# Substitutions in a nanobody against profilin

The target is vertebrate profilin: MSWNSYVDNMMADGQCQDAAIAGYKDNPGVWAKVDGGSFEHISKADIDALLCKDTSHMFTNGLNLGKDRCSALRHNFETDSTLDLRTKSKDGGPTYNITVGKGVQCLVFAKGKEGVHGGVVNKKVYDMIVYLKKSGY

The starting nanobody, numbered sequentially along its chain, is: EVQLVESGGGLVQAGGSLRLSCAASGSISNFDFARWYRQAPGKQRELVASIYLFGTTTYVDSVKGRFTISRDNAENTLYLQMNSLKPEDTAVYYCWDHDALHTNIEYWGQGTQVTVSS

Computed backbone of the complex, before any changes:
């Protein structure tokens, strides 16, 4: 199964700088990524933190996703299957919106380019999660 | 087994239009991630147009504004509308479909000839 097509689909309109898909159940680990992207090194620890039952710490302490340090903006895994994050600025640089989608077996990640609104990133991930859930992912 | 069959090719005068169709046999493919390619005599096969899951389309620069890729999920058919045709559009045109969710197989059509006379 080639998961790269789904990363290609999320990247196709030019609004995202990065995307990835990772398993969290029977086949944990990164299934597809953009080579050299910030999500390339998403770890098991990163995935475990995203799925932690107590969500208060991601709002107060933040979390890591690969090379990015992030704060949580909205946690809706139980409602619309999405988690909205924003990267923290390094050395006064720009911040970016990230959405994580939770499917049945996998997580879908998208990171907007500079200036891309979080709602655009969220809709992209949400639509992909709805599609993947229809086939049990 | 899925098979893709192109149709709608033929001989047309420069400035004219053709609409290519690609039908999939069976009920498996719905052209979720689909493309048109072409191969002119003596040249390598080149990508012409792509259509993605949620409707994003992309085109090679030489056909932008003249060609439109589309699909009809109800008819399980992929289309290429070709307008303002030029002699340099002469090629065999192939459809391509990647059935990522079911089989994870890339399917190619047999090709249809487009010839644009000057």
């Amino acid at each position: 199964m080639s998961w790269n097509s789904y990363v290609d689909n999320m990247m196709a309109d030019g609004q995202c700088q990065d995307a990835a898909i990772a398993g969290y159940k029977d086949n944990p680990g990164v299934w597809a990524k953009v080579d050299g992207g910030s999500f390339e090194h998403i770890s098991k620890a990163d995935i475990d933190a995203l799925l932690c039952k107590d969500t208060s710490h991601m709002f107060t302490n933040g979390l890591n996703l690969g090379k990015d340090r992030c704060s949580a903006l909205r946690h809706n895994f139980e409602t619309d299957s999405t988690l909205d994050l924003r990267t923290k600025s390094k050395d006064g640089g720009p911040t970016y919106n990230i959405t994580v989608g939770k499917g049945v077996q996998c997580l879908v990640f998208a990171k907007g380019k500079e200036g891309v609104h979080g709602g655009v990133v969220n809709k992209k991930v949400y639509d992909m999660i709805v599609y993947l859930k229809k086939s049990g992912y | 087994e899925v098979q893709l069959v192109e149709s709608g090719g033929g001989l047309v005068q420069a400035g004219g239009s053709l609409r290519l169709s690609c039908a999939a046999s069976g009920s498996i493919s719905n052209f979720d991630f689909a493309r048109w390619y072409r191969q002119a005599p003596g040249k390598q096969r080149e990508l012409v147009a792509s259509i993605y899951l949620f409707g994003t389309t992309t085109y090679v620069d030489s056909v932008k504004g003249r060609f439109t890729i589309s699909r009809d999920n109800a008819e399980n058919t992929l289309y290429l509308q070709m307008n303002s045709l030029k002699p340099e559009d002469t090629a065999v045109y192939y459809c391509w479909d990647h059935d990522a969710l079911h089989t994870n197989i890339e399917y190619w059509g047999q090709g249809t000839q487009v010839t644009v006379s000057s």

All structures and effects described here come from computation, and none was measured in an experiment.

1. What does A100P do in the nanobody's CDR3? It gives a better predicted binder. Alanine touches profilin's Y6, and proline keeps that contact while also reaching S2. Elsewhere, the nanobody's H98 and N104 lose their hydrogen bonds to the target, and its L53 stops resting against profilin's N9. The compact ring may make up for this by fitting closely and stiffening the loop. This candidate becomes the parent, the design on which further substitutions are made.

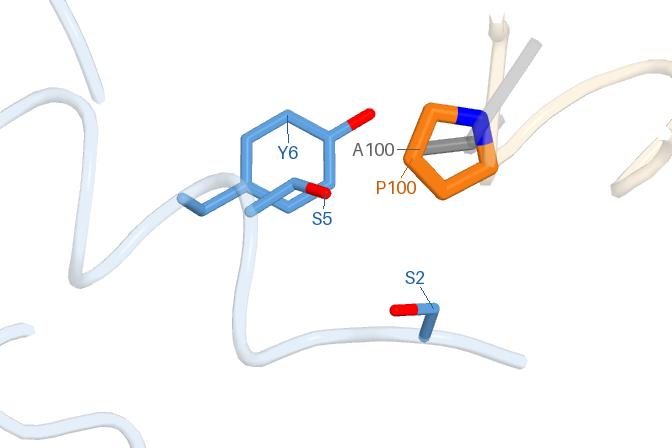
A100P beside profilin's S2, S5 and Y6, with the old side chain in gray, the new one in orange and target residues in blue. Here and below, any dashes link polar atoms that lie close in one sampled model; only those that persist from model to model count as bonds in the text.

2. How does Y52M fare in CDR2? The candidate is a much poorer predicted binder. Tyrosine lies across D8, N9 and A12 on profilin's N-terminal helix, whereas methionine reaches only N9 and A12. The nanobody's T56 also loses touch with the target's D13. A slim, flexible chain probably cannot cover this stretch as a broad ring does, and the parent keeps Y52.

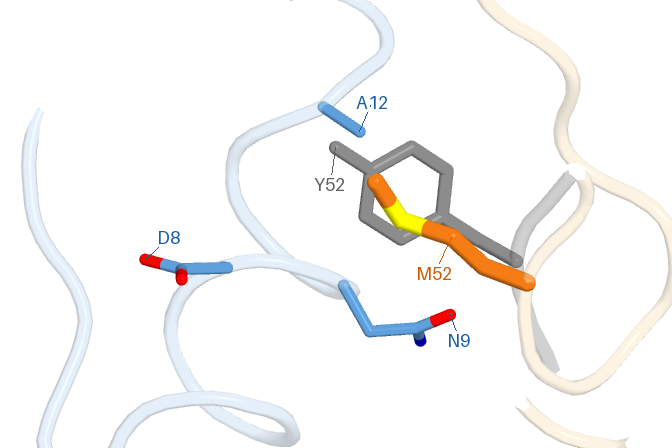
Y52M with profilin's D8, N9 and A12.

3. What happens with F54G, also in CDR2? Predicted binding is far poorer. Phenylalanine sits against D127, M128 and Y131 on profilin's C-terminal helix, and with glycine the nanobody can no longer be placed reliably on the target. There are thus no new contacts to compare, but the ring is likely an anchor for the interface. F54 stays.

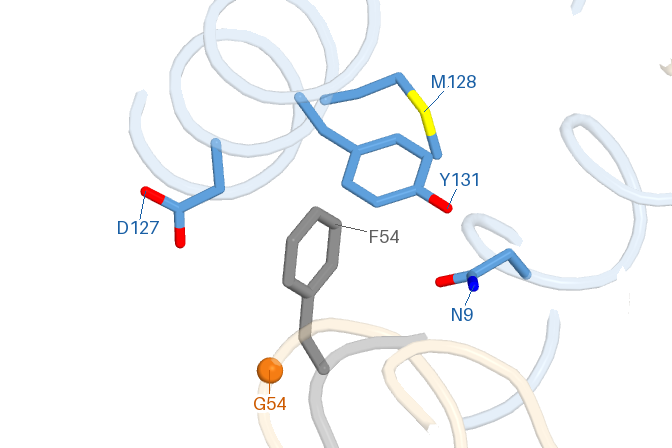
F54G with profilin's N9, D127, M128 and Y131.

4. And L53T, one position back? It makes a much poorer predicted binder. Leucine bridges the two helices, touching profilin's Y6, M128 and Y131 while its backbone hydrogen-bonds to N9. Threonine keeps that bond and the Y131 contact, and adds another hydrogen bond to N9, but gives up Y6 and M128. Elsewhere, the nanobody's F33 loses the target's Y6 and its L101 gains L132. An extra polar bond seems a poor trade for filling a hydrophobic site, so leucine remains.

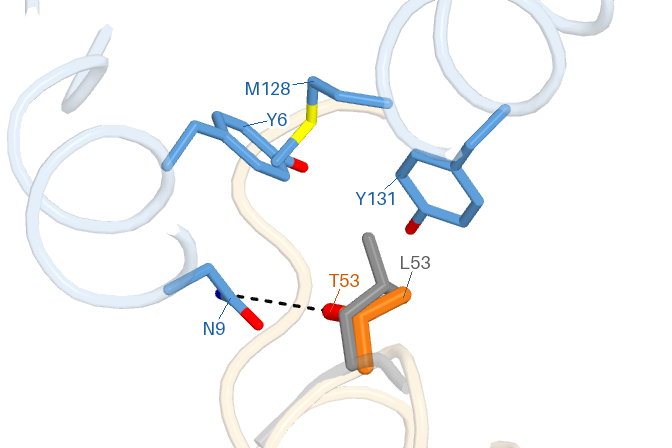
L53T with profilin's Y6, N9, M128 and Y131.

5. What comes of N104L in CDR3? The result is a far poorer predicted binder than the parent. Asparagine only grazes M1 and S2 at profilin's N-terminus, and leucine just brushes S2. So small a change in contacts does not explain so large a drop. A polar residue may simply suit this peripheral position, and N104 is retained.

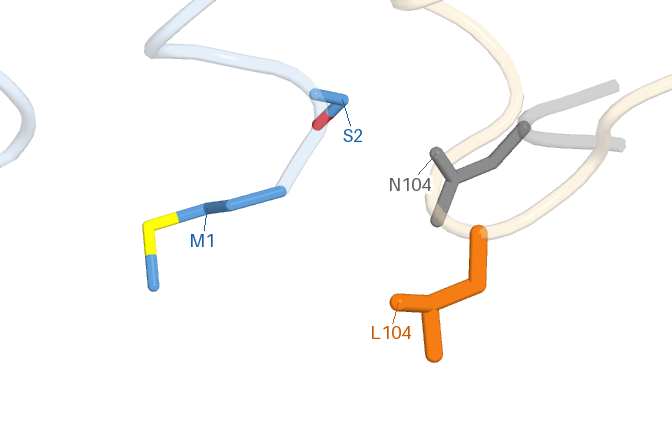
N104L with profilin's M1 and S2.

6. How does P100V compare with the parent? It is a poorer predicted binder. Valine touches the same target residues as proline, S2 and Y6, and the nanobody's L101 even picks up profilin's L132. Since the contacts do not account for the decline, the cause may be the loss of proline's hold on the CDR3 backbone. Proline stays.

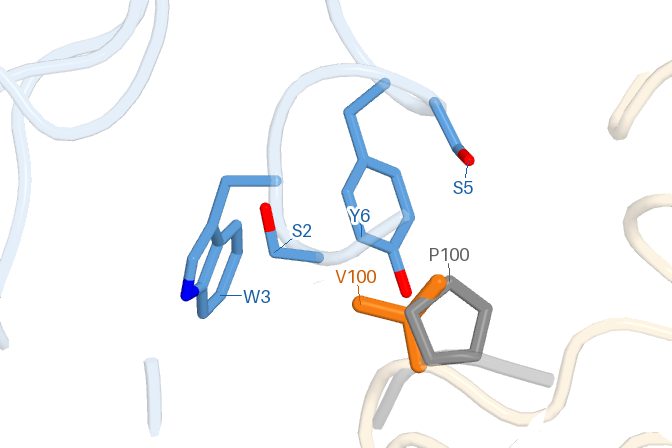
P100V with profilin's S2, W3, S5 and Y6.

7. What is the effect of T56I in CDR2? This candidate is a better predicted binder. Threonine touches profilin's A12 and D13, and isoleucine only A12. Other parts of the nanobody settle closer, with L53 resting against the target's N9 again, H98 recovering its hydrogen bond to S5, and N104 meeting S2. Isoleucine keeps threonine's branched shape but is wholly nonpolar, which plausibly suits the methyl group of A12. The candidate is the new parent, carrying A100P and T56I.

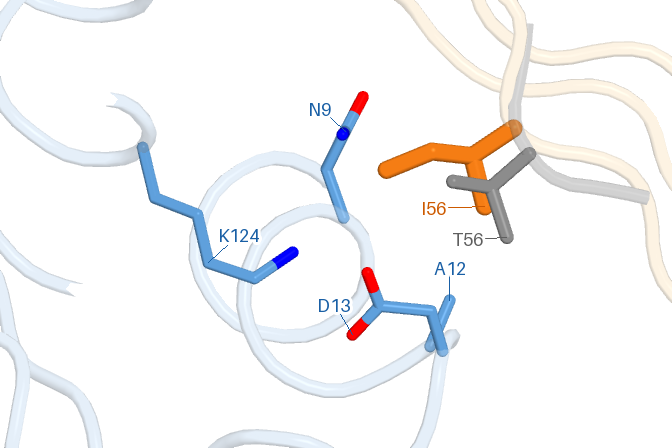
T56I with profilin's N9, A12, D13 and K124.

8. What about I56F at the same position? It yields a much poorer predicted binder. Phenylalanine keeps isoleucine's contact with profilin's A12 and extends to D13, but the nanobody's Y52 loses the target's D8 and its L53 no longer lies against N9. The ring may be too bulky, nudging the rest of CDR2 off the helix. The parent keeps I56.

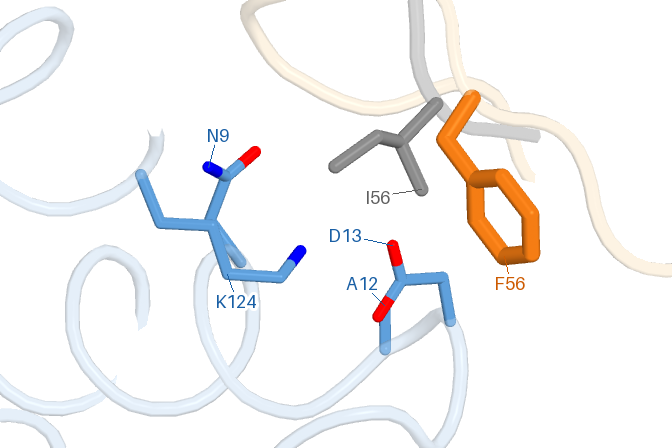
I56F with profilin's N9, A12, D13 and K124.

9. Where does P100Y lead? It leads to a far poorer predicted binder. In this parent, proline touches only profilin's Y6, while tyrosine reaches S2, S5 and Y6 and hydrogen-bonds to S5. However, the nanobody's H98 loses its own bond to S5, and N104 loses the target's S2. Tyrosine appears to gain contacts at its neighbours' expense while also giving up proline's rigidity. P100 is kept.

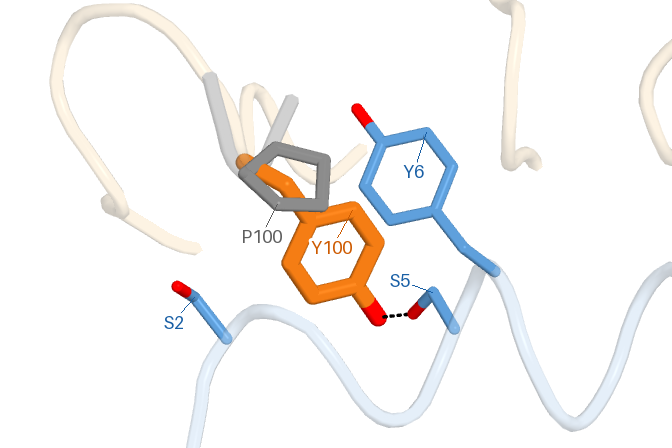
P100Y with profilin's S2, S5 and Y6.

10. How does the nanobody respond to F54R? It becomes a much poorer predicted binder. Phenylalanine covers profilin's D127, M128 and Y131, and although arginine might in principle pair with D127, no dependable arrangement of the complex emerges. Taken with the glycine result, this suggests that the site needs a hydrophobic ring and that a long, charged chain cannot stand in for it. F54 remains.

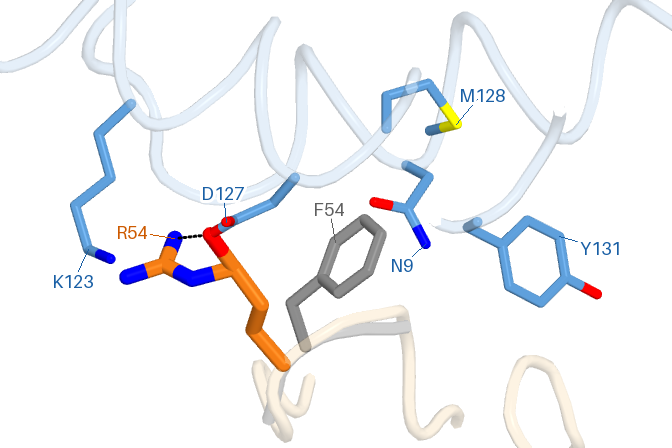
F54R with profilin's N9, K123, D127, M128 and Y131.

11. What does N104F do? The candidate is a poorer predicted binder. Asparagine and phenylalanine both touch profilin's S2, so the larger side chain finds no new partner, and the nanobody's H98 loses its hydrogen bond to the target's S5. As with leucine, a hydrophobic group may have little to bury against here. Asparagine stays.

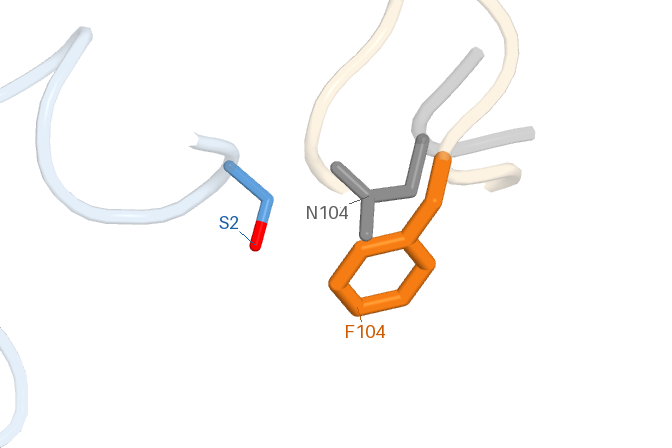
N104F with profilin's S2.

12. How does L101P play out in CDR3? Predicted binding is poorer than the parent's. Leucine nestles among profilin's aromatic residues W3, Y6 and Y137, and proline retains only Y6. Its ring is probably too short to fill this cluster, and it may also constrain the loop unhelpfully. The parent keeps L101.

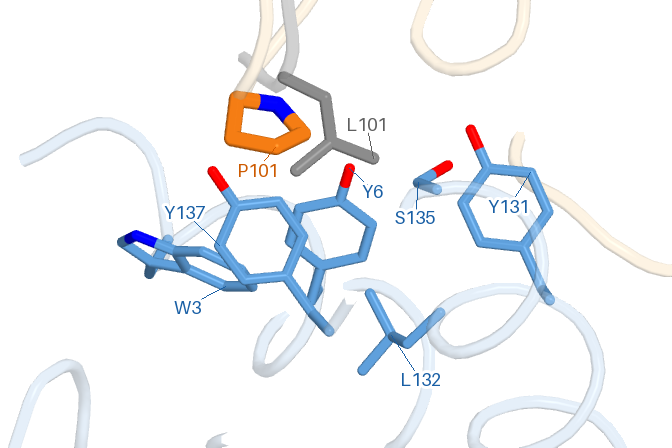
L101P with profilin's W3, Y6, Y131, L132, S135 and Y137.

13. What follows from L53S? A far poorer predicted binder results. Leucine contacts profilin's Y6, N9, M128 and Y131 and makes a backbone hydrogen bond to N9, but with serine the model cannot settle on how the proteins meet. Like threonine, serine is presumably too small and polar to fill the space between the helices. L53 is retained.

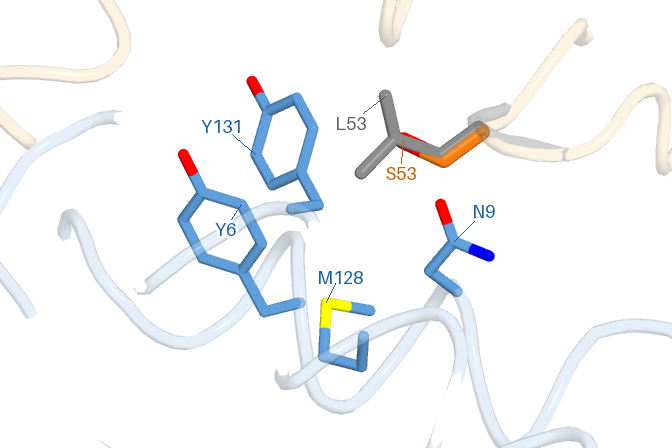
L53S laid onto the parent's pose, with profilin's Y6, N9, M128 and Y131.

14. And I56A? It makes a much poorer predicted binder. Isoleucine sits against profilin's A12, which alanine scarcely reaches. The contacts that arrived with T56I also disappear: the nanobody's L53 against the target's N9, H98 with S5, and N104 with S2. With both alanine and phenylalanine falling short, the position seems to call for a medium-sized side chain. Isoleucine stays.

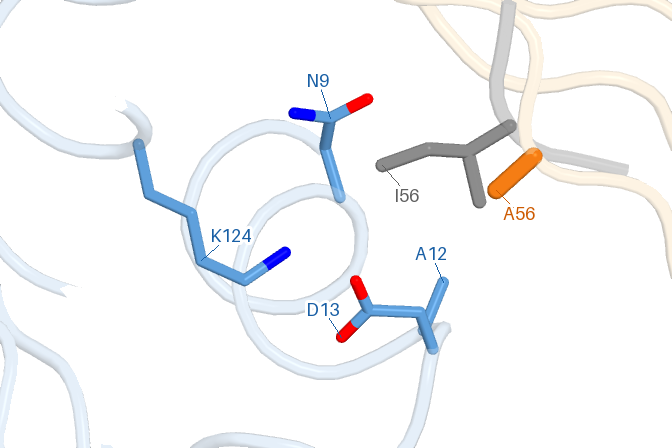
I56A with profilin's N9, A12, D13 and K124.

15. What does F33I change in CDR1? It produces a better predicted binder. Phenylalanine touches profilin's S5, Y6 and N9, and isoleucine keeps only S5 and Y6. Around it, though, the nanobody's R35 forms a salt bridge with the target's D8, H98 presses against S5 and P100 reaches W3, while N104 loses S2. The smaller hydrophobic side chain may let its neighbours draw closer to the helix. This candidate becomes the parent.

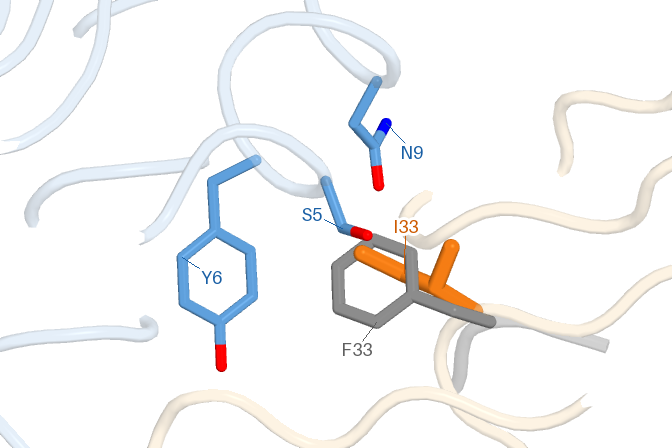
F33I with profilin's S5, Y6 and N9.

16. How does H98I fare in CDR3? As a predicted binder, it is about level with the parent. Histidine rests against profilin's S5 and hydrogen-bonds to it, whereas isoleucine touches S2 instead. The nanobody's D32 gains a packing contact with the target's Y131 and P100 gains S2, but L101 loses S135 and N104 loses M1. These shifts appear to cancel, suggesting that the bond to S5 is dispensable. The parent keeps H98.

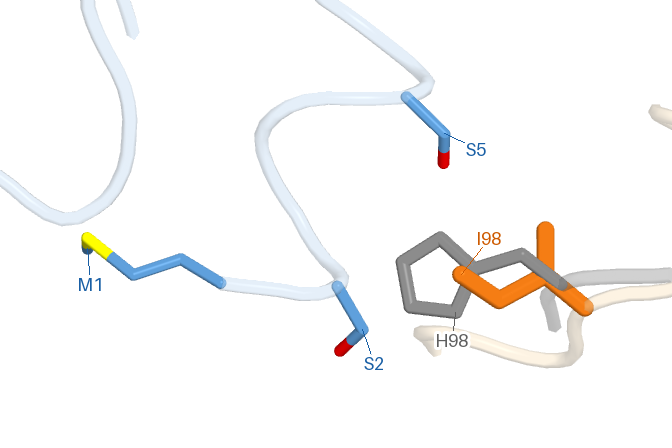
H98I with profilin's M1, S2 and S5.

The best design carries F33I, T56I and A100P. It is a far better predicted binder than the starting nanobody, and its interface is modelled with confidence.

Its sequence is: EVQLVESGGGLVQAGGSLRLSCAASGSISNFDIARWYRQAPGKQRELVASIYLFGITTYVDSVKGRFTISRDNAENTLYLQMNSLKPEDTAVYYCWDHDPLHTNIEYWGQGTQVTVSS

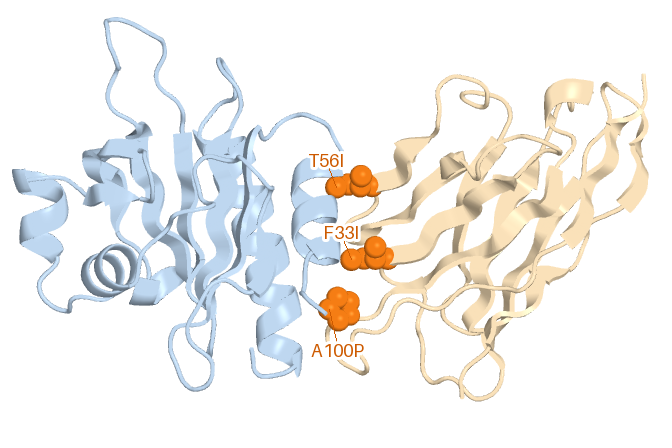
The final complex, with profilin in pale blue, the nanobody in pale orange and the side chains that differ from the start as orange spheres.

Against profilin, the predictions favor a binder that spans the N- and C-terminal helices with well-fitted hydrophobic side chains. CDR2 supplies the core, with Y52 across the target's D8, N9 and A12, L53 between the helices, and F54 against D127, M128 and Y131. In CDR3, L101 fills the site lined by profilin's W3, Y6, Y131, L132, S135 and Y137, and a compact, rigid proline is preferred beside it at 100.

Around this core, isoleucine is favored at the nanobody's positions 33 and 56, although in the final model it is T58 rather than I56 that touches profilin's A12. Position 104 does best with its polar asparagine, and 98 accepts histidine or isoleucine. The nanobody's D32 hydrogen-bonds to the target's Y131 and its R35 pairs with D8, but neither position was varied, so their worth is untested.

The predictions argue against replacing the rings at 52 and 54, putting small polar residues at 53, shortening the leucine at 101, or making 104 hydrophobic. They also disfavor bulky aromatics at 56 and 100, and a very small residue at 56. Extra contacts from a single side chain are not expected to help if its neighbours lose their fit.